A phenylalanine on a β-strand, flanked by a histidine, a valine and a tyrosine, lay at the centre of the binding site on the target, a bacterial BON domain-containing protein. The binder was a helical minibinder of 93 residues.

Target sequence: MAADVEVRRMVLREIGKRHIDTSRLDVQVFHGVVYLRGTVSGMRGHDVDLKAEMEIIRRVLRQRPGVRDVVIDLIFR

Starting binder sequence: SGNPMARTVRAIFVEMAERVERARSRREALEVVREGFSYEFRGLGRLPTARELERVFRAHRRWIRRFPVFSRRDKRELLRALERLVEALRRVM

Backbone model:
């Protein structure tokens, strides 16, 4: 679905703004449901509360057009 | 199991089907579907026609069948939920 391609691109941009290593993050979108899977870690030299940061990201994403829900299925390292 | 995104989408389709099955009028049923596919129908100032609904449903079937992270079981359960919604709408159209 074309809308989901646009949503996925937006999600990647929003997460990319954070001090989070996303090299092992997988983002999938279907019918406006965003699925965040894989592993996230803090950037070198940053003391980040990863769980708190991802909850902020979930809230931000849920406010964006085309997002019906955000499902988090992550390992935090 | 199953993929958590697939389970979430399946639950969305099932709830829509249940609301359509409970609908007291054709208008009420179409409002459920316009809301449930609100992004697909964005900017539409009226209720969708049968053809517009069929186009959306056909696109969703195609995307379910082709979505890489869905297992065969995920696809089967999603298609079953979507076809329940389609059948419920046919009864009031």
């Amino acid at each position: 679905m074309a809308a989901d391609v646009e949503v996925r691109r937006m999600v990647l941009r929003e997460i990319g703004k954070r001090h989070i290593d996303t090299s092992r993050l997988d983002v999938q979108v279907f019918h406006g449901v965003v699925y965040l899977r894989g592993t996230v870690s803090g950037m070198r030299g940053h003391d980040v509360d990863l769980k708190a940061e991802m909850e902020i990201i979930r809230r931000v994403l849920r406010q964006r057009p085309g997002v019906r829900d955000v499902v988090i299925d992550l390992i935090f390292r | 199991s199953g993929n958590p995104m697939a389970r979430t989408v399946r639950a969305i389709f099932v709830e829509m089907a249940e609301r359509v099955e409970r609908a007291r009028s054709r208008r009420e049923a179409l409002e459920v579907v316009r809301e449930g596919f609100s992004y697909e129908f964005r900017g539409l100032g009226r209720l969708p026609t049968a053809r517009e609904l069929e186009r959306v449903f056909r696109a969703h079937r195609r995307w379910i069948r082709r979505f890489p992270v869905f297992s065969r079981r995920d696809k089967r359960e999603l298609l079953r939920a979507l076809e329940r919604l389609v059948e419920a709408l046919r009864r009031v159209m």

All structures and changes in binding described here were computed, and none was measured. In the starting model, the target's central Phe30 was surrounded by binder residues Met5 and Val9 of helix 1, Trp63 and Ile64 of helix 3, and Phe67 and Phe70 of the following loop. Beside it, target His31 met binder Val9, Phe13, Phe37 and His60. Each design added a single edit to the best design so far and was compared with it.

The first design carried p.Ser38Tyr, in the binder loop after helix 2, where serine had only grazed target Arg68. Predicted affinity fell, and the edit was dropped. The variant could not be placed on the target with confidence, so its contacts were unknown. One possibility was that this loop position had too little room for an aromatic ring.

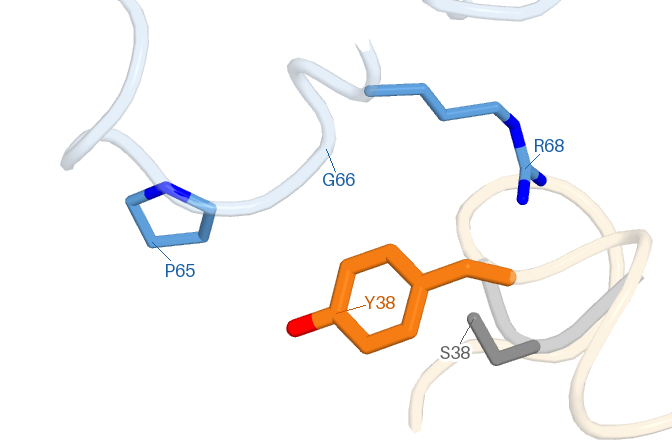
The p.Ser38Tyr edit near target Pro65, Gly66 and Arg68, with the old side chain in gray, the new one in orange and target residues in blue. These views use one predicted model apiece and draw its polar contacts as dashes; the description keeps to bonds found in a majority of the models.

In the same loop, p.Glu40Phe replaced a glutamate that had formed a salt bridge with target Arg68. Predicted affinity was essentially unchanged, and glutamate stayed. The phenylalanine lay against target Met1, Ala3 and His31. Either this new packing offset the lost charge pair, or neither interaction contributed much, as is common for salt bridges exposed to water.

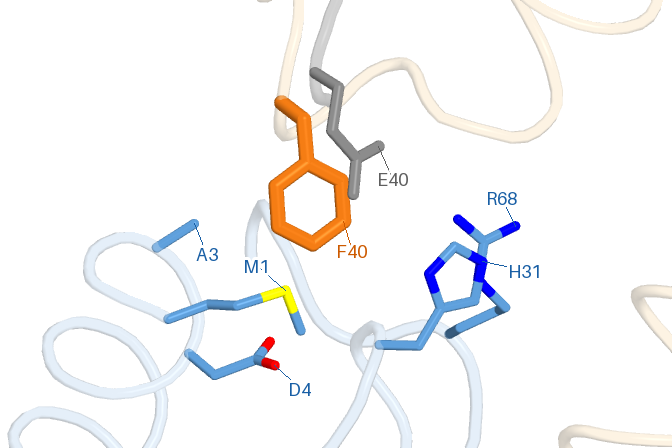
The p.Glu40Phe edit with target Met1, Ala3, Asp4, His31 and Arg68.

The edit p.Trp63Met altered helix 3, where tryptophan had rested against target Met1 and Phe30. Predicted affinity rose sharply, making this the best design so far. Methionine touched the same target residues, and elsewhere binder Tyr39 gained a hydrogen bond to the backbone of target Gly66. A slimmer, flexible side chain may have fitted beside Phe30 more easily than the rigid indole, although the contacts alone did not explain so large a gain.

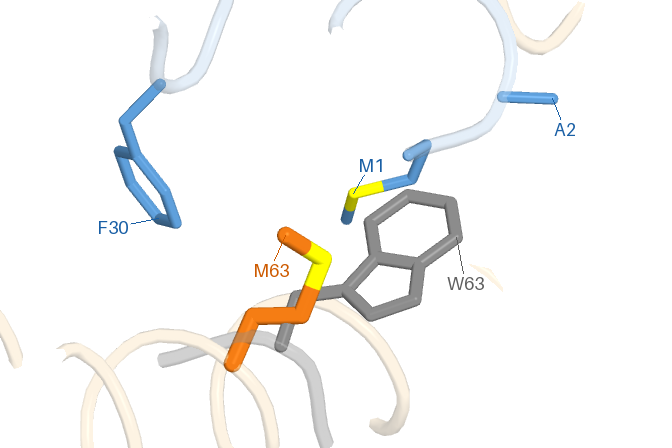
The p.Trp63Met edit beside target Met1, Ala2 and Phe30.

With Met63 carried forward, p.Phe70Leu changed a residue in the loop after helix 3 that had contacted target Phe30. The result was a fall in predicted affinity, so phenylalanine was retained. Leucine made no consistent contact with the target, though binder Val9 picked up one with target His31. Hydrophobic character alone was apparently insufficient, and the reach and flat face of the ring probably helped to enclose Phe30.

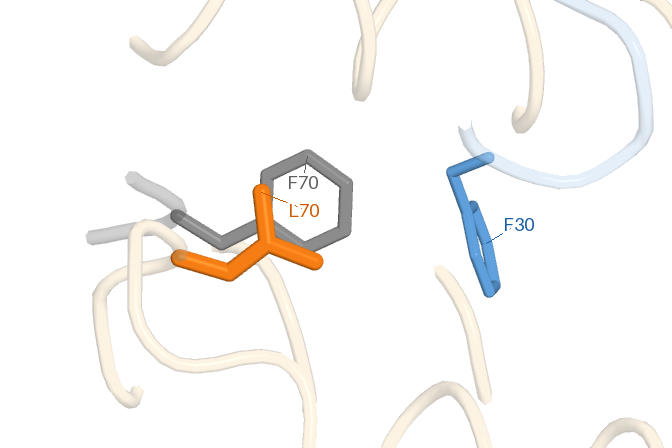
The p.Phe70Leu edit and target Phe30.

The next design introduced p.Met5Glu in helix 1, where methionine had stretched across target Gln28, Val29, Phe30, Val33 and Tyr35. Predicted affinity fell steeply, and the edit was discarded. No reliable arrangement of the complex emerged. A likely cause was the cost of stripping water from a carboxylate and setting it on a largely nonpolar patch with no compensating charge.

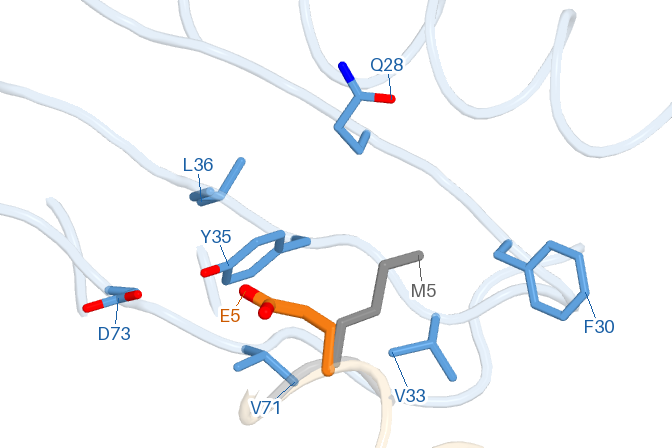
The p.Met5Glu variant laid onto the earlier design's pose, with target residues including Gln28, Phe30, Val33 and Tyr35.

One helical turn further along, p.Thr8His replaced a threonine that had touched target Val33 and Asp69. Predicted affinity fell, leaving the best design so far unchanged. Histidine kept those contacts, reached target Val71 and formed a hydrogen bond to Asp69. Elsewhere, binder Gly36 lost its backbone hydrogen bond to target His31, binder Val9 gained contact with that histidine, and binder Tyr39 switched its hydrogen bond from target Gly66 to Glu6. The larger side chain may have nudged the binder out of position at a cost that outweighed its local gains.

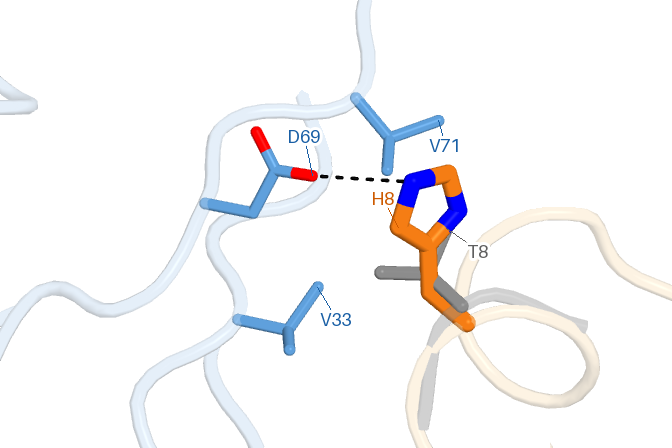
The p.Thr8His edit with target Val33, Asp69 and Val71.

At the end of helix 2, p.Phe37Thr removed a ring that had leaned on target His31. This design fell in predicted affinity and was set aside. Threonine only brushed target His31 and Arg68. Although binder Val9 gained contact with His31, binder Met5 lost contact with target Phe30, and the hydrogen bond from binder Tyr39 to target Gly66 disappeared. The ring probably both covered His31 and helped to seat neighbouring parts of the binder.

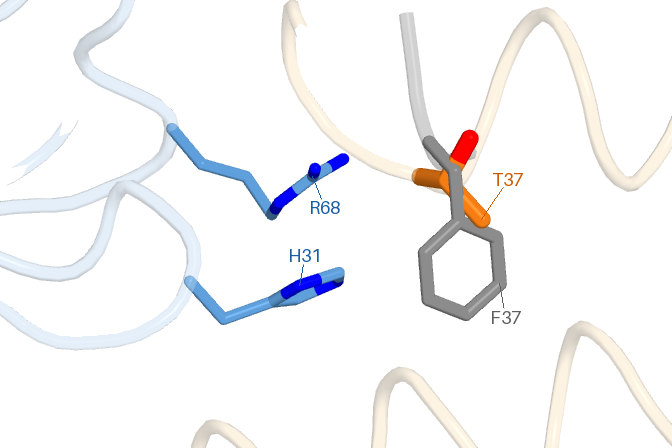
The p.Phe37Thr edit near target His31 and Arg68.

The edit p.Met5Ile put a branched hydrophobic residue in place of the methionine that spanned target Gln28, Val29, Phe30, Val33 and Tyr35. A large fall in predicted affinity followed, and methionine remained. Isoleucine still met Gln28, Phe30 and Tyr35 but missed Val29 and Val33. Binder Asn3 and Thr8 drew away from target Tyr35 and Asp69, respectively, and target His31 lost its hydrogen bond with binder Gly36 while gaining contact with binder Val9. Shape therefore seemed to matter here as well as polarity, since the shorter side chain covered less of the patch.

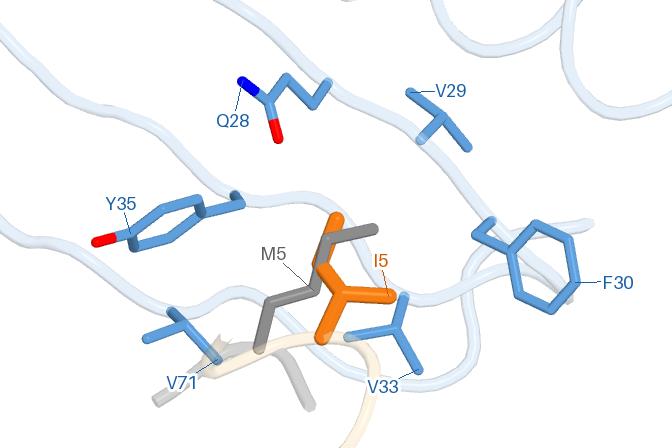
The p.Met5Ile edit with target Gln28, Val29, Phe30, Val33, Tyr35 and Val71.

At the start of helix 1, p.Pro4Phe replaced a proline that had sat against target Tyr35. Predicted affinity fell markedly, and the edit was not kept. The phenylalanine contacted target Val71 and Asp73 instead, and binder Tyr39 lost its hydrogen bond to target Gly66. Proline stacks well on aromatic rings and suits the first turn of a helix, so the loss of either role could have contributed.

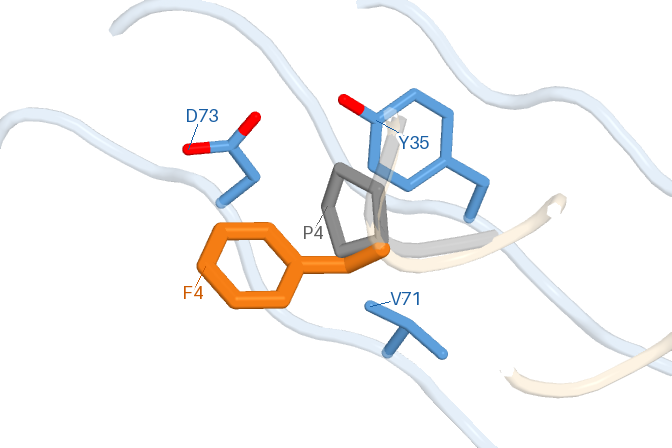
The p.Pro4Phe edit among target Tyr35, Val71 and Asp73.

The edit p.Glu40Gly removed a loop side chain that, in the best design so far, made only glancing contact with target Met1 and His31. Predicted affinity held about level, and glutamate again stayed. Glycine had no persistent partner on the target. Because glutamate, phenylalanine and glycine fared alike, this side chain appeared to contribute little.

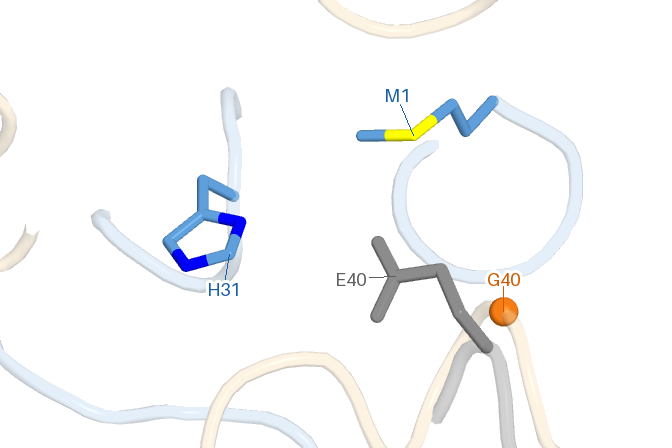
The p.Glu40Gly edit near target Met1 and His31.

In helix 3, p.His60Trp replaced a histidine that had touched target Met1 and formed a hydrogen bond with target His31. Predicted affinity fell by a wide margin, so histidine was kept. The modelling gave no trustworthy placement for this variant. Tryptophan was plausibly too large for the space and unable to reproduce the geometry of the hydrogen bond, but these effects could not be separated.

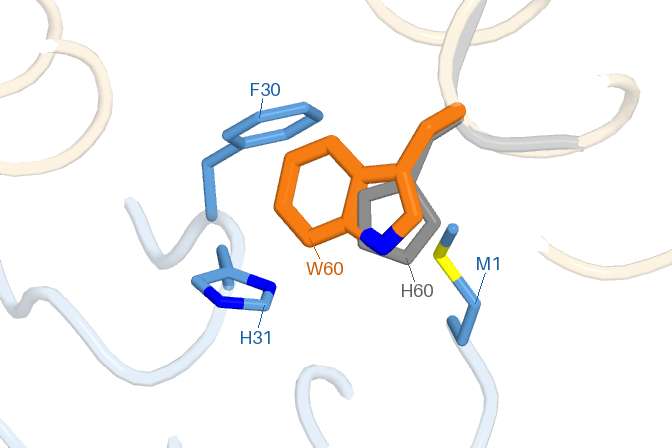
The p.His60Trp variant laid onto the earlier design's pose, with target Met1, Phe30 and His31.

The next design carried p.Tyr39Pro in the loop after helix 2. Tyrosine had contacted target Ala3, Pro65 and Gly66, with hydrogen bonds to the backbone of Pro65 and Gly66. Predicted affinity rose substantially, and this became the best design so far. Proline touched only Ala3, but binder His60 gained contact with target Phe30, as did binder Val69 with target Tyr35. Removing the bulky tyrosine from the rim may have let the binder settle more closely onto the centre of the site.

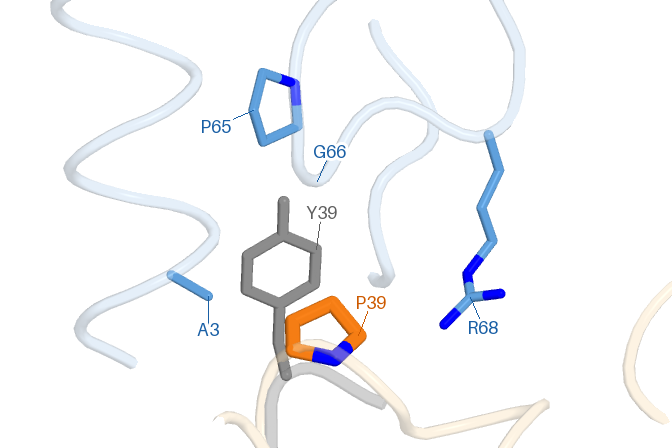
The p.Tyr39Pro edit with target Ala3, Pro65, Gly66 and Arg68.

With Pro39 and Met63 in place, p.Phe13Tyr added a hydroxyl to a helix 1 ring that bordered target His31. Predicted affinity fell, and phenylalanine was retained. Tyrosine still met His31, but binder His60 lost its contact with target Phe30. The hydroxyl gained no hydrogen bond to the target and may have been costly to accommodate in this crowded region.

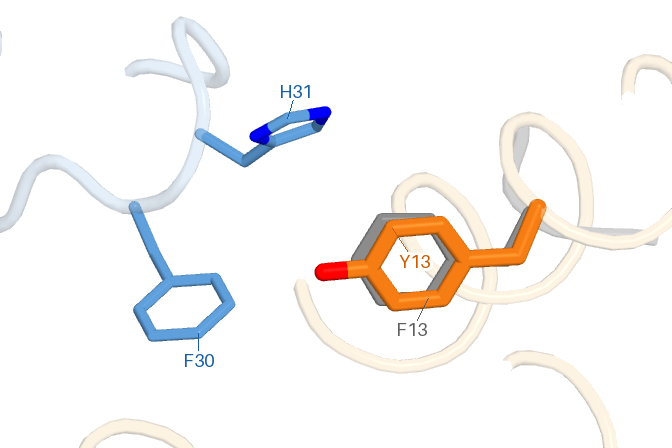
The p.Phe13Tyr edit beside target Phe30 and His31.

The edit p.Pro39Gln then replaced the loop proline, whose only target partner had been Ala3. There was no clear change in predicted affinity, so proline stayed. Glutamine touched target Ala3 and Gly66, while the contact between binder His60 and target Phe30 lapsed. The earlier gain at this position thus seemed to reflect the removal of tyrosine more than the rigidity of proline, and that His60 contact was unlikely to be decisive by itself.

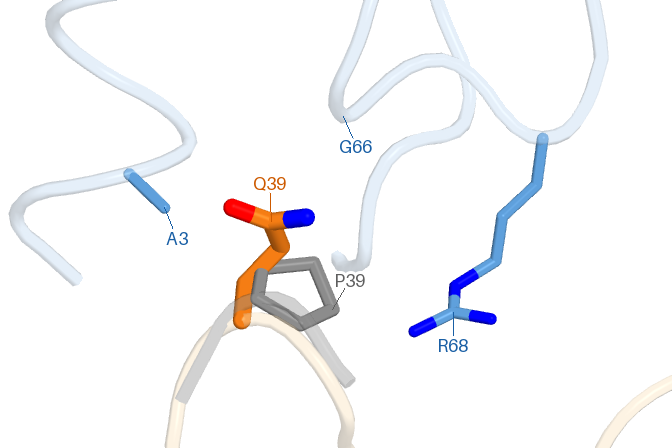
The p.Pro39Gln edit with target Ala3, Gly66 and Arg68.

In helix 1, p.Met5Ala shortened the side chain then lying over target Val29, Phe30, Val33 and Tyr35. Predicted affinity fell heavily, and the edit was dropped. Alanine reached only Tyr35. Binder His60 also lost contact with target Phe30, while binder Pro39 gained one with target Arg68. A lone methyl group presumably left most of the hydrophobic patch uncovered.

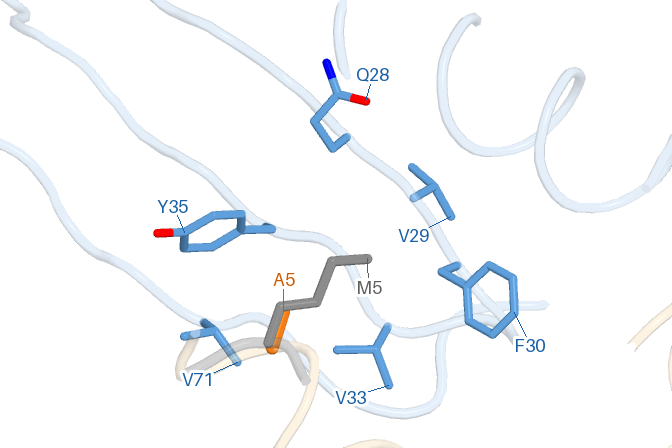
The p.Met5Ala edit with target Gln28, Val29, Phe30, Val33, Tyr35 and Val71.

In the same helix, p.Thr8Ala shortened the side chain adjoining target Val33 and Asp69. Predicted affinity rose, and the edit was carried forward. Alanine only skimmed target Val33, Asp69 and Val71, and no contacts changed elsewhere. Together with the histidine result, this suggested that a small residue fitted best where the helix passed the target's sheet. Alanine's strong preference for helices may also have helped.

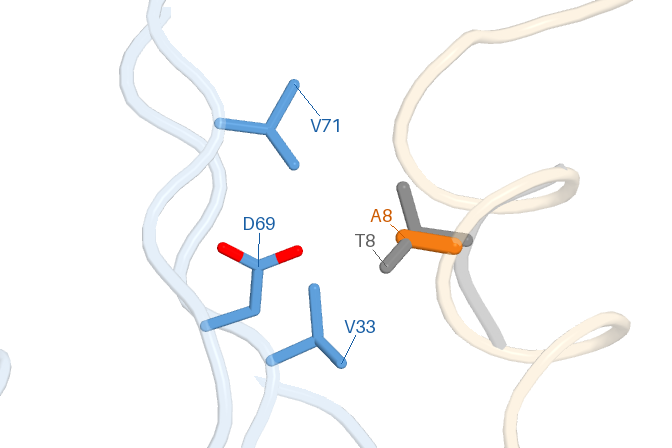
The p.Thr8Ala edit facing target Val33, Asp69 and Val71.

On that background, p.Met5Leu substituted a residue of similar size for the methionine contacting target Gln28, Val29, Phe30, Val33 and Tyr35. Predicted affinity fell sharply, and methionine was kept. Leucine retained all of these partners except Val29. However, binder Asn3 lost both its packing and its hydrogen bond with target Tyr35, and binder Pro4 parted from target Val71. New contacts from binder Val9 to target His31 and from binder Met63 to target Met1 evidently did not compensate. Taken with glutamate, isoleucine and alanine, the result pointed to a need for a long, unbranched, nonpolar side chain.

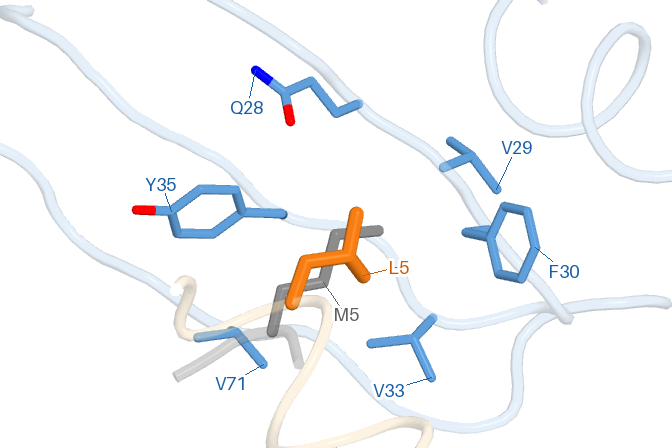
The p.Met5Leu edit with target Gln28, Val29, Phe30, Val33, Tyr35 and Val71.

The best design overall combined p.Thr8Ala, p.Tyr39Pro and p.Trp63Met. Its predicted affinity was far above that of the starting design, and its interface was modelled with confidence.

Final binder sequence: SGNPMARAVRAIFVEMAERVERARSRREALEVVREGFSPEFRGLGRLPTARELERVFRAHRRMIRRFPVFSRRDKRELLRALERLVEALRRVM

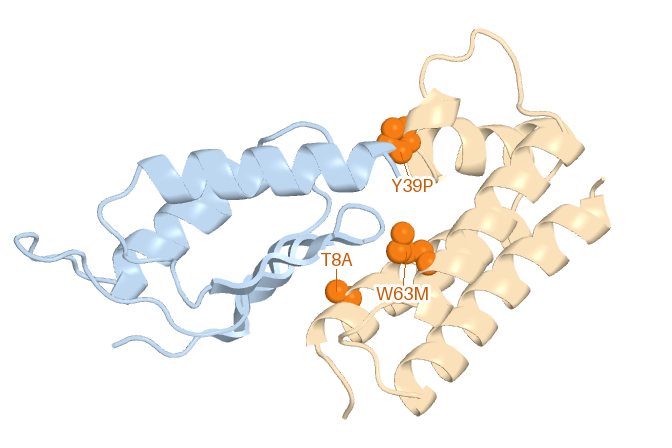
The whole final complex, with the target in pale blue, the binder in pale orange and the side chains that differ from the start as orange spheres.

Overall, the predictions favored a binder that closely enclosed target Phe30 and His31 and covered the adjacent strand surface at Val33 and Tyr35. On that surface they favored methionine at binder position 5, where charged, branched and short replacements all fared far worse, and proline at position 4 against Tyr35. Around target Phe30, they preferred flexible methionine to tryptophan at binder position 63, and phenylalanine to leucine at position 70. Binder Val9, Ile64 and Phe67 completed this enclosure but were not varied. Around target His31, the preferred binder residues were phenylalanines at positions 13 and 37 and a hydrogen-bonding histidine at position 60.

At the edges of the interface, the predictions favored a small residue at binder position 8 and proline or glutamine at position 39, and were indifferent among the residues tried at position 40. They argued against bulky aromatic side chains at positions 4, 8, 38 and 39, and against tryptophan at position 60. Extra contacts and hydrogen bonds at the rim were a poor guide to predicted affinity, which appeared to depend more on how well the binder fitted the centre of the site.